Interviewer: How does a binder hold a surface where greasy side chains, which favor burial, sit among lysines and arginines, which favor water or an opposite charge? That is the problem at this largely helical site on the bacterial ribonuclease VapC.

The target sequence is: MLKYMLDTNIAIYVIKLRPIEILDNFNRHTEMMCISTITYAELQHGIEKSSRPDHNRRQVEDFVSRLEILDYGAKAAAHYGDIRAVLEREGQIISVNELHIAAHARSEGLVVVTNNVREFGRVPGLRVEDWVAPARL

The starting nanobody is: EVQLVESGGRLVRTGGSLRLSCAASGSTFEEYVTGWFRQAPGKEREVVALIIEDLELTWHADFVKGRFTISRDNAKNTVYLQMNSLKPEDTAVYYCAAHDDETNVFYWGQGTQVTVSS

In silico complex, binder last:
Amino acid sequence: MLKYMLDTNIAIYVIKLRPIEILDNFNRHTEMMCISTITYAELQHGIEKSSRPDHNRRQVEDFVSRLEILDYGAKAAAHYGDIRAVLEREGQIISVNELHIAAHARSEGLVVVTNNVREFGRVPGLRVEDWVAPARL
Amino acid sequence: EVQLVESGGRLVRTGGSLRLSCAASGSTFEEYVTGWFRQAPGKEREVVALIIEDLELTWHADFVKGRFTISRDNAKNTVYLQMNSLKPEDTAVYYCAAHDDETNVFYWGQGTQVTVSS
Repeated sequence: MLKYMLDTNIAIYVIKLRPIEILDNFNRHTEMMCISTITYAELQHGIEKSSRPDHNRRQVEDFVSRLEILDYGAKAAAHYGDIRAVLEREGQIISVNELHIAAHARSEGLVVVTNNVREFGRVPGLRVEDWVAPARL
Repeated sequence: EVQLVESGGRLVRTGGSLRLSCAASGSTFEEYVTGWFRQAPGKEREVVALIIEDLELTWHADFVKGRFTISRDNAKNTVYLQMNSLKPEDTAVYYCAAHDDETNVFYWGQGTQVTVSS
């Protein structure tokens, strides 16, 4: 049963920083995790802009093979409209990609995993966890 | 094999700004996850900011977000940490690091001291 949606930064950290052990909780919850197609699109953009796109593509595909990618659909879009309107009225706008991910996670009843708790915490009805710990080397 | 040399650490007043530099030799930063870590006396080393290989994706720890900015100049093979709005709790030795995800090897500089006075 899915419980967690990773934001894009956490996904990149899992892909690139696994040996630094900053994501201790990731190893314990792998089968309950997903990313939005919004995050997948950002990862694809990163691959295509990189100097080593074949290497980075292999890393991204290996990562996504171990979790689910959820399609951003009409239900998420409805949550996006509501959240955006609420935040605009309160003068507490968050970045566009984070807003889409928050809407997608809330529409699915998922906890957002992020190191940007301040921005995601502004979203009504969204549960947020930070799995980044100080690096142990 | 890459060698890293940090510079720019010094004493600054609360609210001040400072720019740290990390020059690499022996290899280029484009092939590594690179960034800045810090260690205050009696505390564990903690990640401050990272820049991921040849991507323009960065990560900043929440305790420095909005105040510190990592950047890279590939032509100079140098990574920077721009530190603004400094606070006494930012006092630490700052280390530049590079990680090769193919070999799982970390390369560390010797560190540069940043001291923020009240």

Designer: It has to cover the hydrocarbon while leaving polar groups with partners. Every structure and outcome here is a computed prediction, with no experimental test behind it. Residues are numbered sequentially along each chain, not by an antibody scheme.

Interviewer: What does E102Q do in the binder's CDR3 loop?

Designer: It scores level with the starting design, which stays in place. Glutamate and glutamine both rest against target H55, so that contact appears not to need a charge.

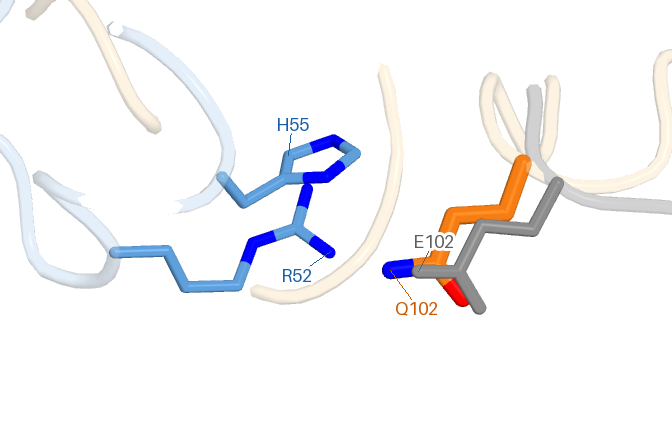
E102Q near target R52 and H55, with the old side chain gray, the new one orange and target residues blue. Dashes in these pictures mark polar contacts in a single prediction; the text counts only contacts that most of the models share.

Interviewer: What about L55S in CDR2 with D101I in CDR3?

Designer: The predicted effect is negative. L55 originally touches target G46, while D101 forms a salt bridge with target K16 and a hydrogen bond with Q59. The mutant cannot be placed reliably, and losing either the hydrocarbon or the charge could be responsible.

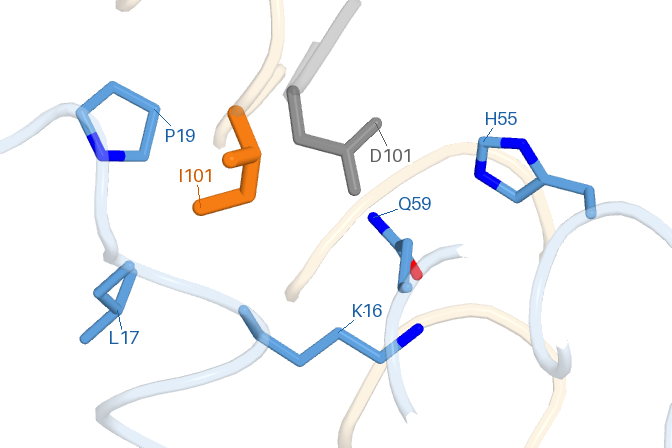
D101I with target K16, L17, P19, H55 and Q59.

Interviewer: And the CDR2 charge reversal E53R?

Designer: It scores below the starting design. E53 has no consistent target contact and the mutant's pose is uncertain, so contacts don't explain this. Repulsion from the site's positive residues is one possibility.

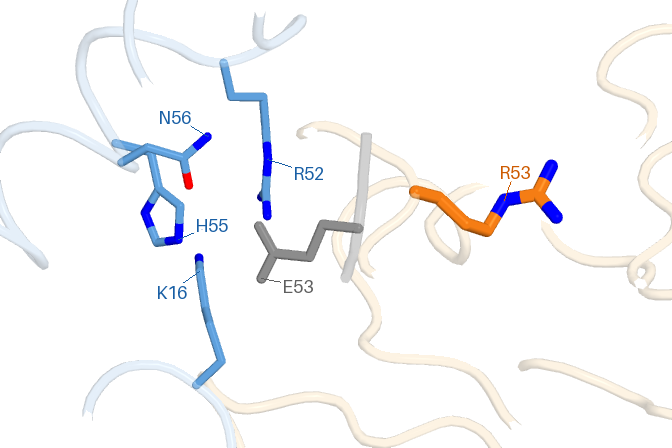
E53R laid onto the earlier design's pose, with target K16, R52, H55 and N56.

Interviewer: How do I52D and D101N fare together?

Designer: They come out behind, with no dependable pose. I52, in CDR2, normally lies against target I12 and K16. Aspartate puts a charge in that hydrophobic contact, while asparagine removes the charge that pairs with K16. Either could hurt.

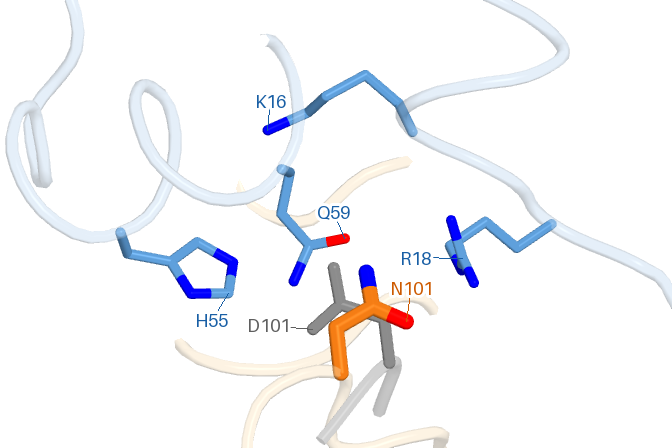
D101N with target K16, R18, H55 and Q59.

Interviewer: What happens with L57N and W59Y, both in CDR2?

Designer: This mutant scores far above the start and becomes the best design so far. N57 keeps leucine's contact with target I12 and adds a hydrogen bond to N9. Y59 stays on target Y13 but exchanges N115 and V132 for I22. Binder I52 also gains target Y13 and L17, and binder E31 reaches R52. The loop may sit more snugly, though neither mutation can be credited alone.

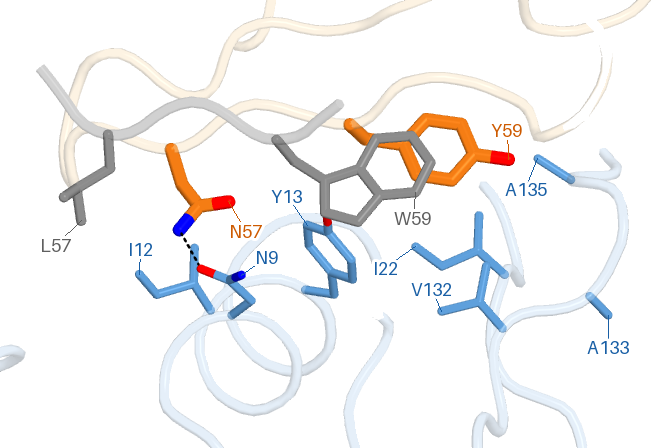
W59Y and L57N with target N9, I12, Y13, I22 and V132.

Interviewer: Building on that, what does L55F do?

Designer: Its predicted effect is positive, and it carries forward. Leucine at this stage touches target I12, K16 and G46. Phenylalanine keeps these and reaches L43, N56 and V60, suggesting that the larger ring fills space between the target's helices.

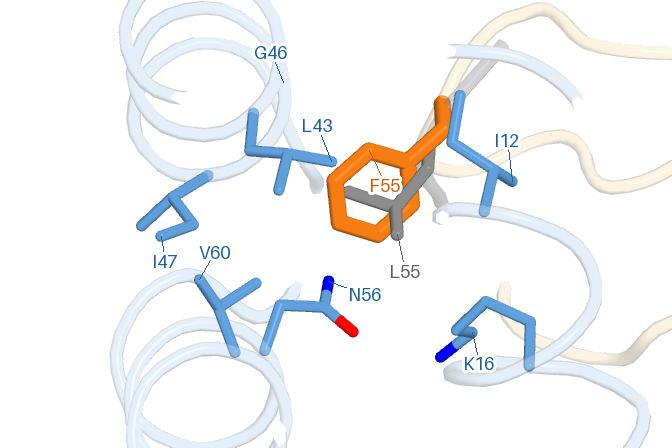
L55F among target I12, K16, L43, G46, N56 and V60.

Interviewer: And D54K in CDR2, combined with D101Y?

Designer: The pair falls far behind the best design so far. Beforehand, D54 hydrogen-bonds to target S51 and N56, while D101 pairs with target K16 and R52 and hydrogen-bonds to H55 and Q59. No trustworthy pose emerges afterward. Removing acids and adding a lysine plausibly suits this positive patch poorly.

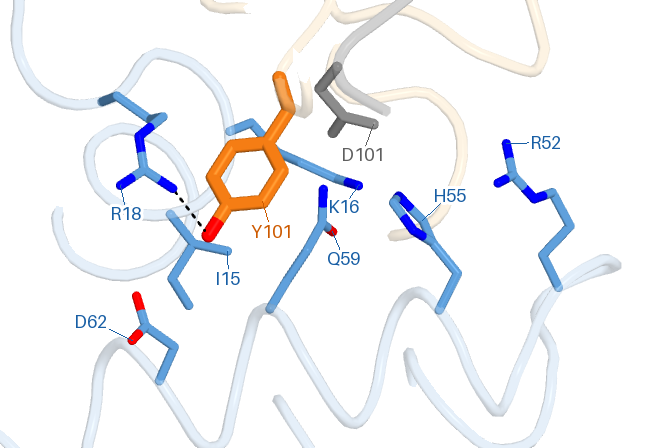
D101Y with target K16, R18, R52, H55 and Q59.

Interviewer: What about E30N in CDR1 with N57L, which restores the leucine?

Designer: That comes out ahead in the prediction, and both are kept. L57 gives up the hydrogen bond to target N9 but nestles against N9, I12 and Y13. N30 only grazes target S51, whereas E30 has no stable partner. Packing may outweigh the lost bond, although the mutations aren't separated. The earlier gain evidently doesn't depend on retaining N57.

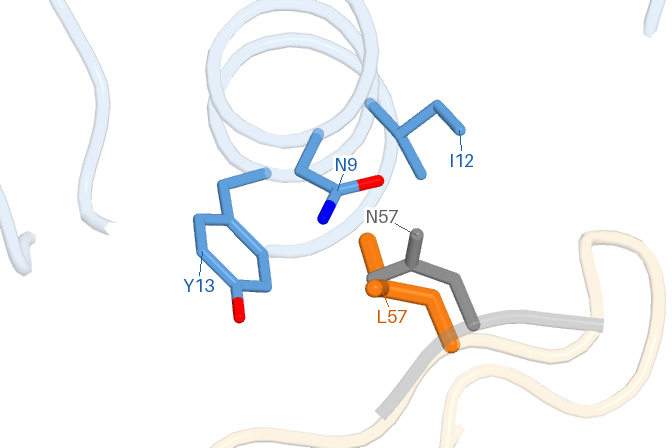
N57L beside target N9, I12 and Y13.

Interviewer: Staying in CDR1, how does E31I do?

Designer: It scores below the best design so far. The backbone hydrogen bond to target R52 survives, but this position's packing against R52 goes, as does binder D100's salt bridge to it. New contacts from binder F29 and Y32 apparently don't compensate.

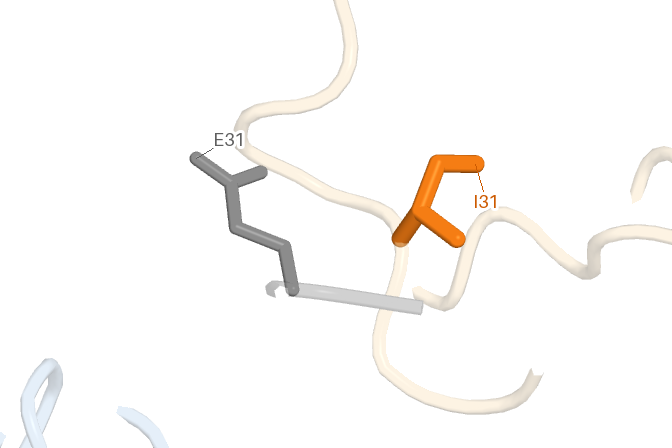
E31I with the old binder laid onto the new pose and no target residue close enough to draw.

Interviewer: What follows from I52E plus N104Y in CDR3?

Designer: The predicted effect is strongly negative. I52 lies across target I12, Y13, K16 and L17, and glutamate retains only K16. Position 104 goes from brushing target P19 to packing and hydrogen bonding with R18. I suspect the cost is a charge on the hydrophobic patch, though the tyrosine may contribute.

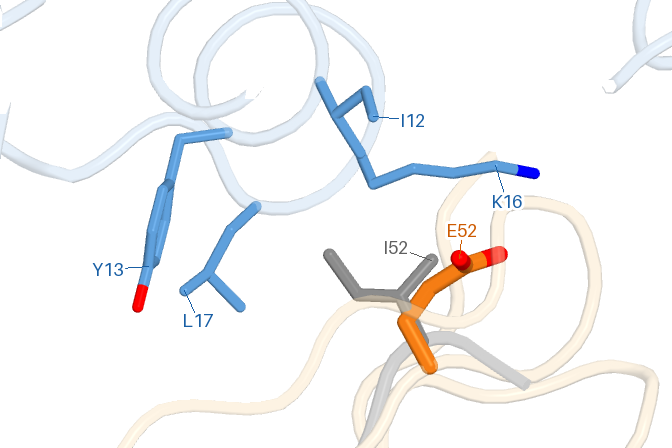
I52E with target I12, Y13, K16 and L17.

Interviewer: Suppose the mutations are Y59N and, in CDR3, F106N?

Designer: Then the design comes out far behind. N59 keeps target Y13 but loses I22 and A135, and N106 keeps target L137 but loses P19 and I20. Both asparagines make new hydrogen bonds, which seem a poor exchange for the surface the rings cover.

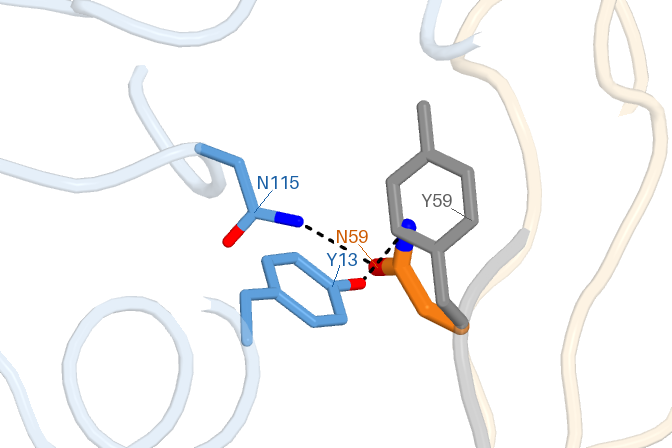
Y59N with target Y13 and N115, the old binder laid onto the new pose.

Interviewer: And D101G with F106Y?

Designer: This mutant scores below the best design so far. Glycine loses aspartate's whole network with target K16, R52, H55 and Q59. Tyrosine still meets target I20 and L137, but no longer P19. The missing network looks the likelier cause, without being isolated.

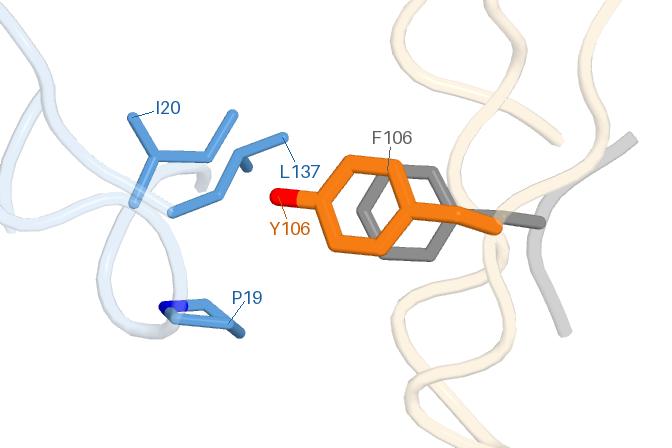
F106Y beside target P19, I20 and L137.

Interviewer: What does D54S do alone?

Designer: The predicted effect is neutral, and it isn't adopted. Aspartate touches target S50 and hydrogen-bonds to S51 and N56, while serine only skims that area. Those bonds may add little, perhaps because water is an equally good partner.

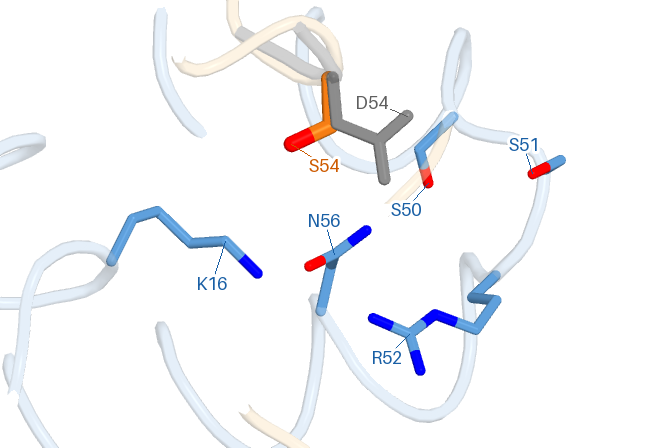
D54S with target K16, S50, S51, R52 and N56.

Interviewer: How about D54K, this time with L57T?

Designer: It comes out about even, so neither is kept. K54 trades aspartate's hydrogen bonds for packing against target K49 and S50. T57 preserves leucine's contacts and hydrogen-bonds to target N9. Since lysine is tolerated here, D101Y becomes the stronger suspect in the earlier pairing, although the backgrounds differ.

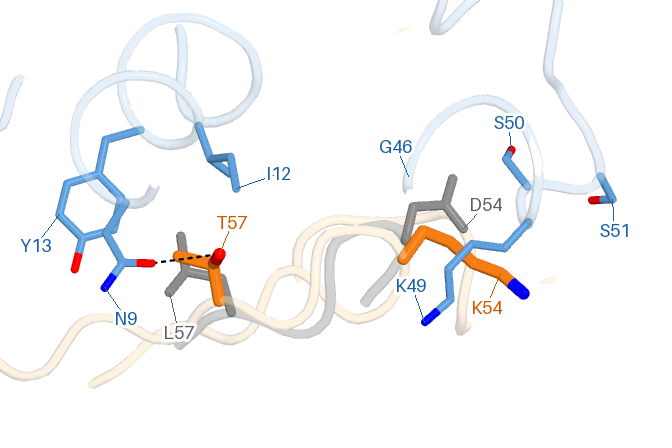
D54K and L57T with target N9, I12, Y13, K49 and S50.

Interviewer: What do I52M and F55S give?

Designer: A large negative effect in the prediction. I52 and F55 together cover target I12 and K16, with the ring extending toward L43 and G46. The mutant has no reliable placement, so it is only an inference that serine leaves a hollow or that flexible methionine fits less well.

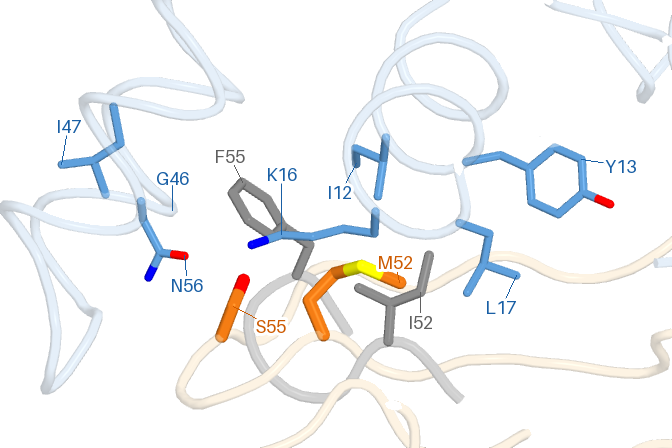
I52M and F55S with target I12, Y13, K16, L17 and G46.

Interviewer: And larger side chains there, I52W and F55W?

Designer: They score far below the best design so far. W55 touches the same target residues as phenylalanine, but W52 loses target I12, and binder V33 and L50 both come off target L17. The added bulk may push neighboring contacts apart.

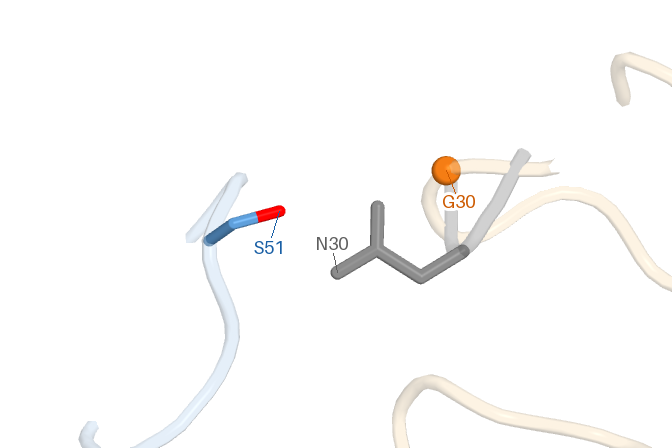
N30G beside target S51.

Interviewer: What about L50V and Y59R in CDR2?

Designer: The predicted effect is negative. The shorter valine keeps target L17 but loses I20. Arginine stays on target Y13, exchanges I22 and A135 for L17 and V132, and forms a salt bridge with E21. That charge pair seemingly fails to repay the lost packing.

Interviewer: The CDR1 mutation N30G belongs before those two mutants in the order, on the same background. How does it fare?

Designer: It scores about level and isn't kept. Asparagine's glancing contact with target S51 disappears, while binder E31 shifts from packing against target R52 toward S50 and S51. The side chain at 30 appears dispensable.

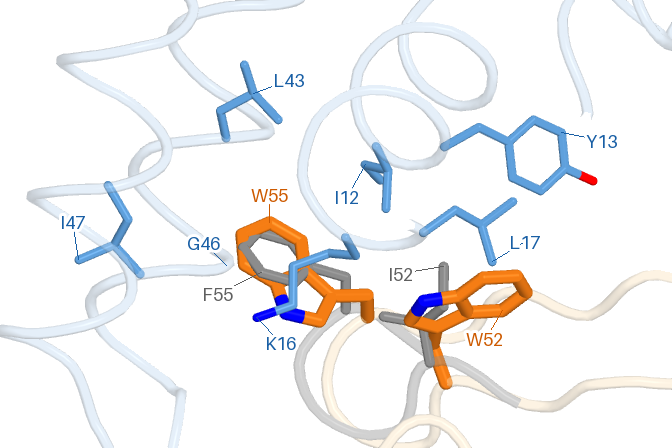
F55W and I52W with target I12, Y13, K16, L17 and L43.



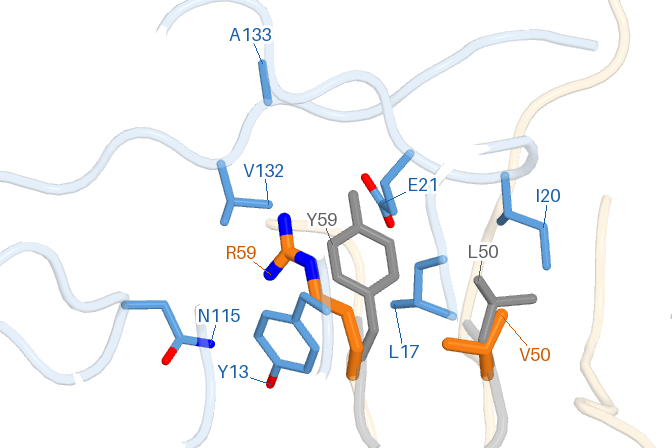
Y59R and L50V with target Y13, L17, I20, E21 and V132.

Interviewer: Which design is best overall?

Designer: The one carrying E30N, L55F and W59Y, with leucine restored at 57. It scores far above the start, and its interface is predicted with confidence.

Its sequence is: EVQLVESGGRLVRTGGSLRLSCAASGSTFNEYVTGWFRQAPGKEREVVALIIEDFELTYHADFVKGRFTISRDNAKNTVYLQMNSLKPEDTAVYYCAAHDDETNVFYWGQGTQVTVSS

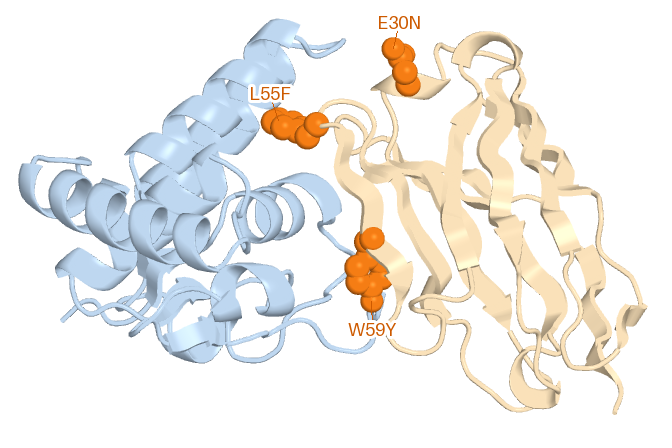
The final complex, with the target pale blue, the binder pale orange and side chains that differ from the start as orange spheres.

Interviewer: So what does this target want from a binder?

Designer: The predictions favor a closely fitted hydrophobic CDR2: I52 across target I12, Y13, K16 and L17, F55 reaching target L43 and G46, and Y59 on target Y13 and I22. Binder L50, L57 and F106 extend that packing. Alongside it, they favor an acidic CDR3, especially D101 facing target K16 and R52, with binder E31 in CDR1 also against R52. Binder positions 30, 54 and 102 tolerate some change.

They disfavor acids at 52, serine at 55, paired tryptophans at those positions, asparagines replacing the rings at 59 and 106, and loss of D101, though these lessons come from combined mutations. Here, a new hydrogen bond or salt bridge seldom appears to make up for lost hydrophobic fit.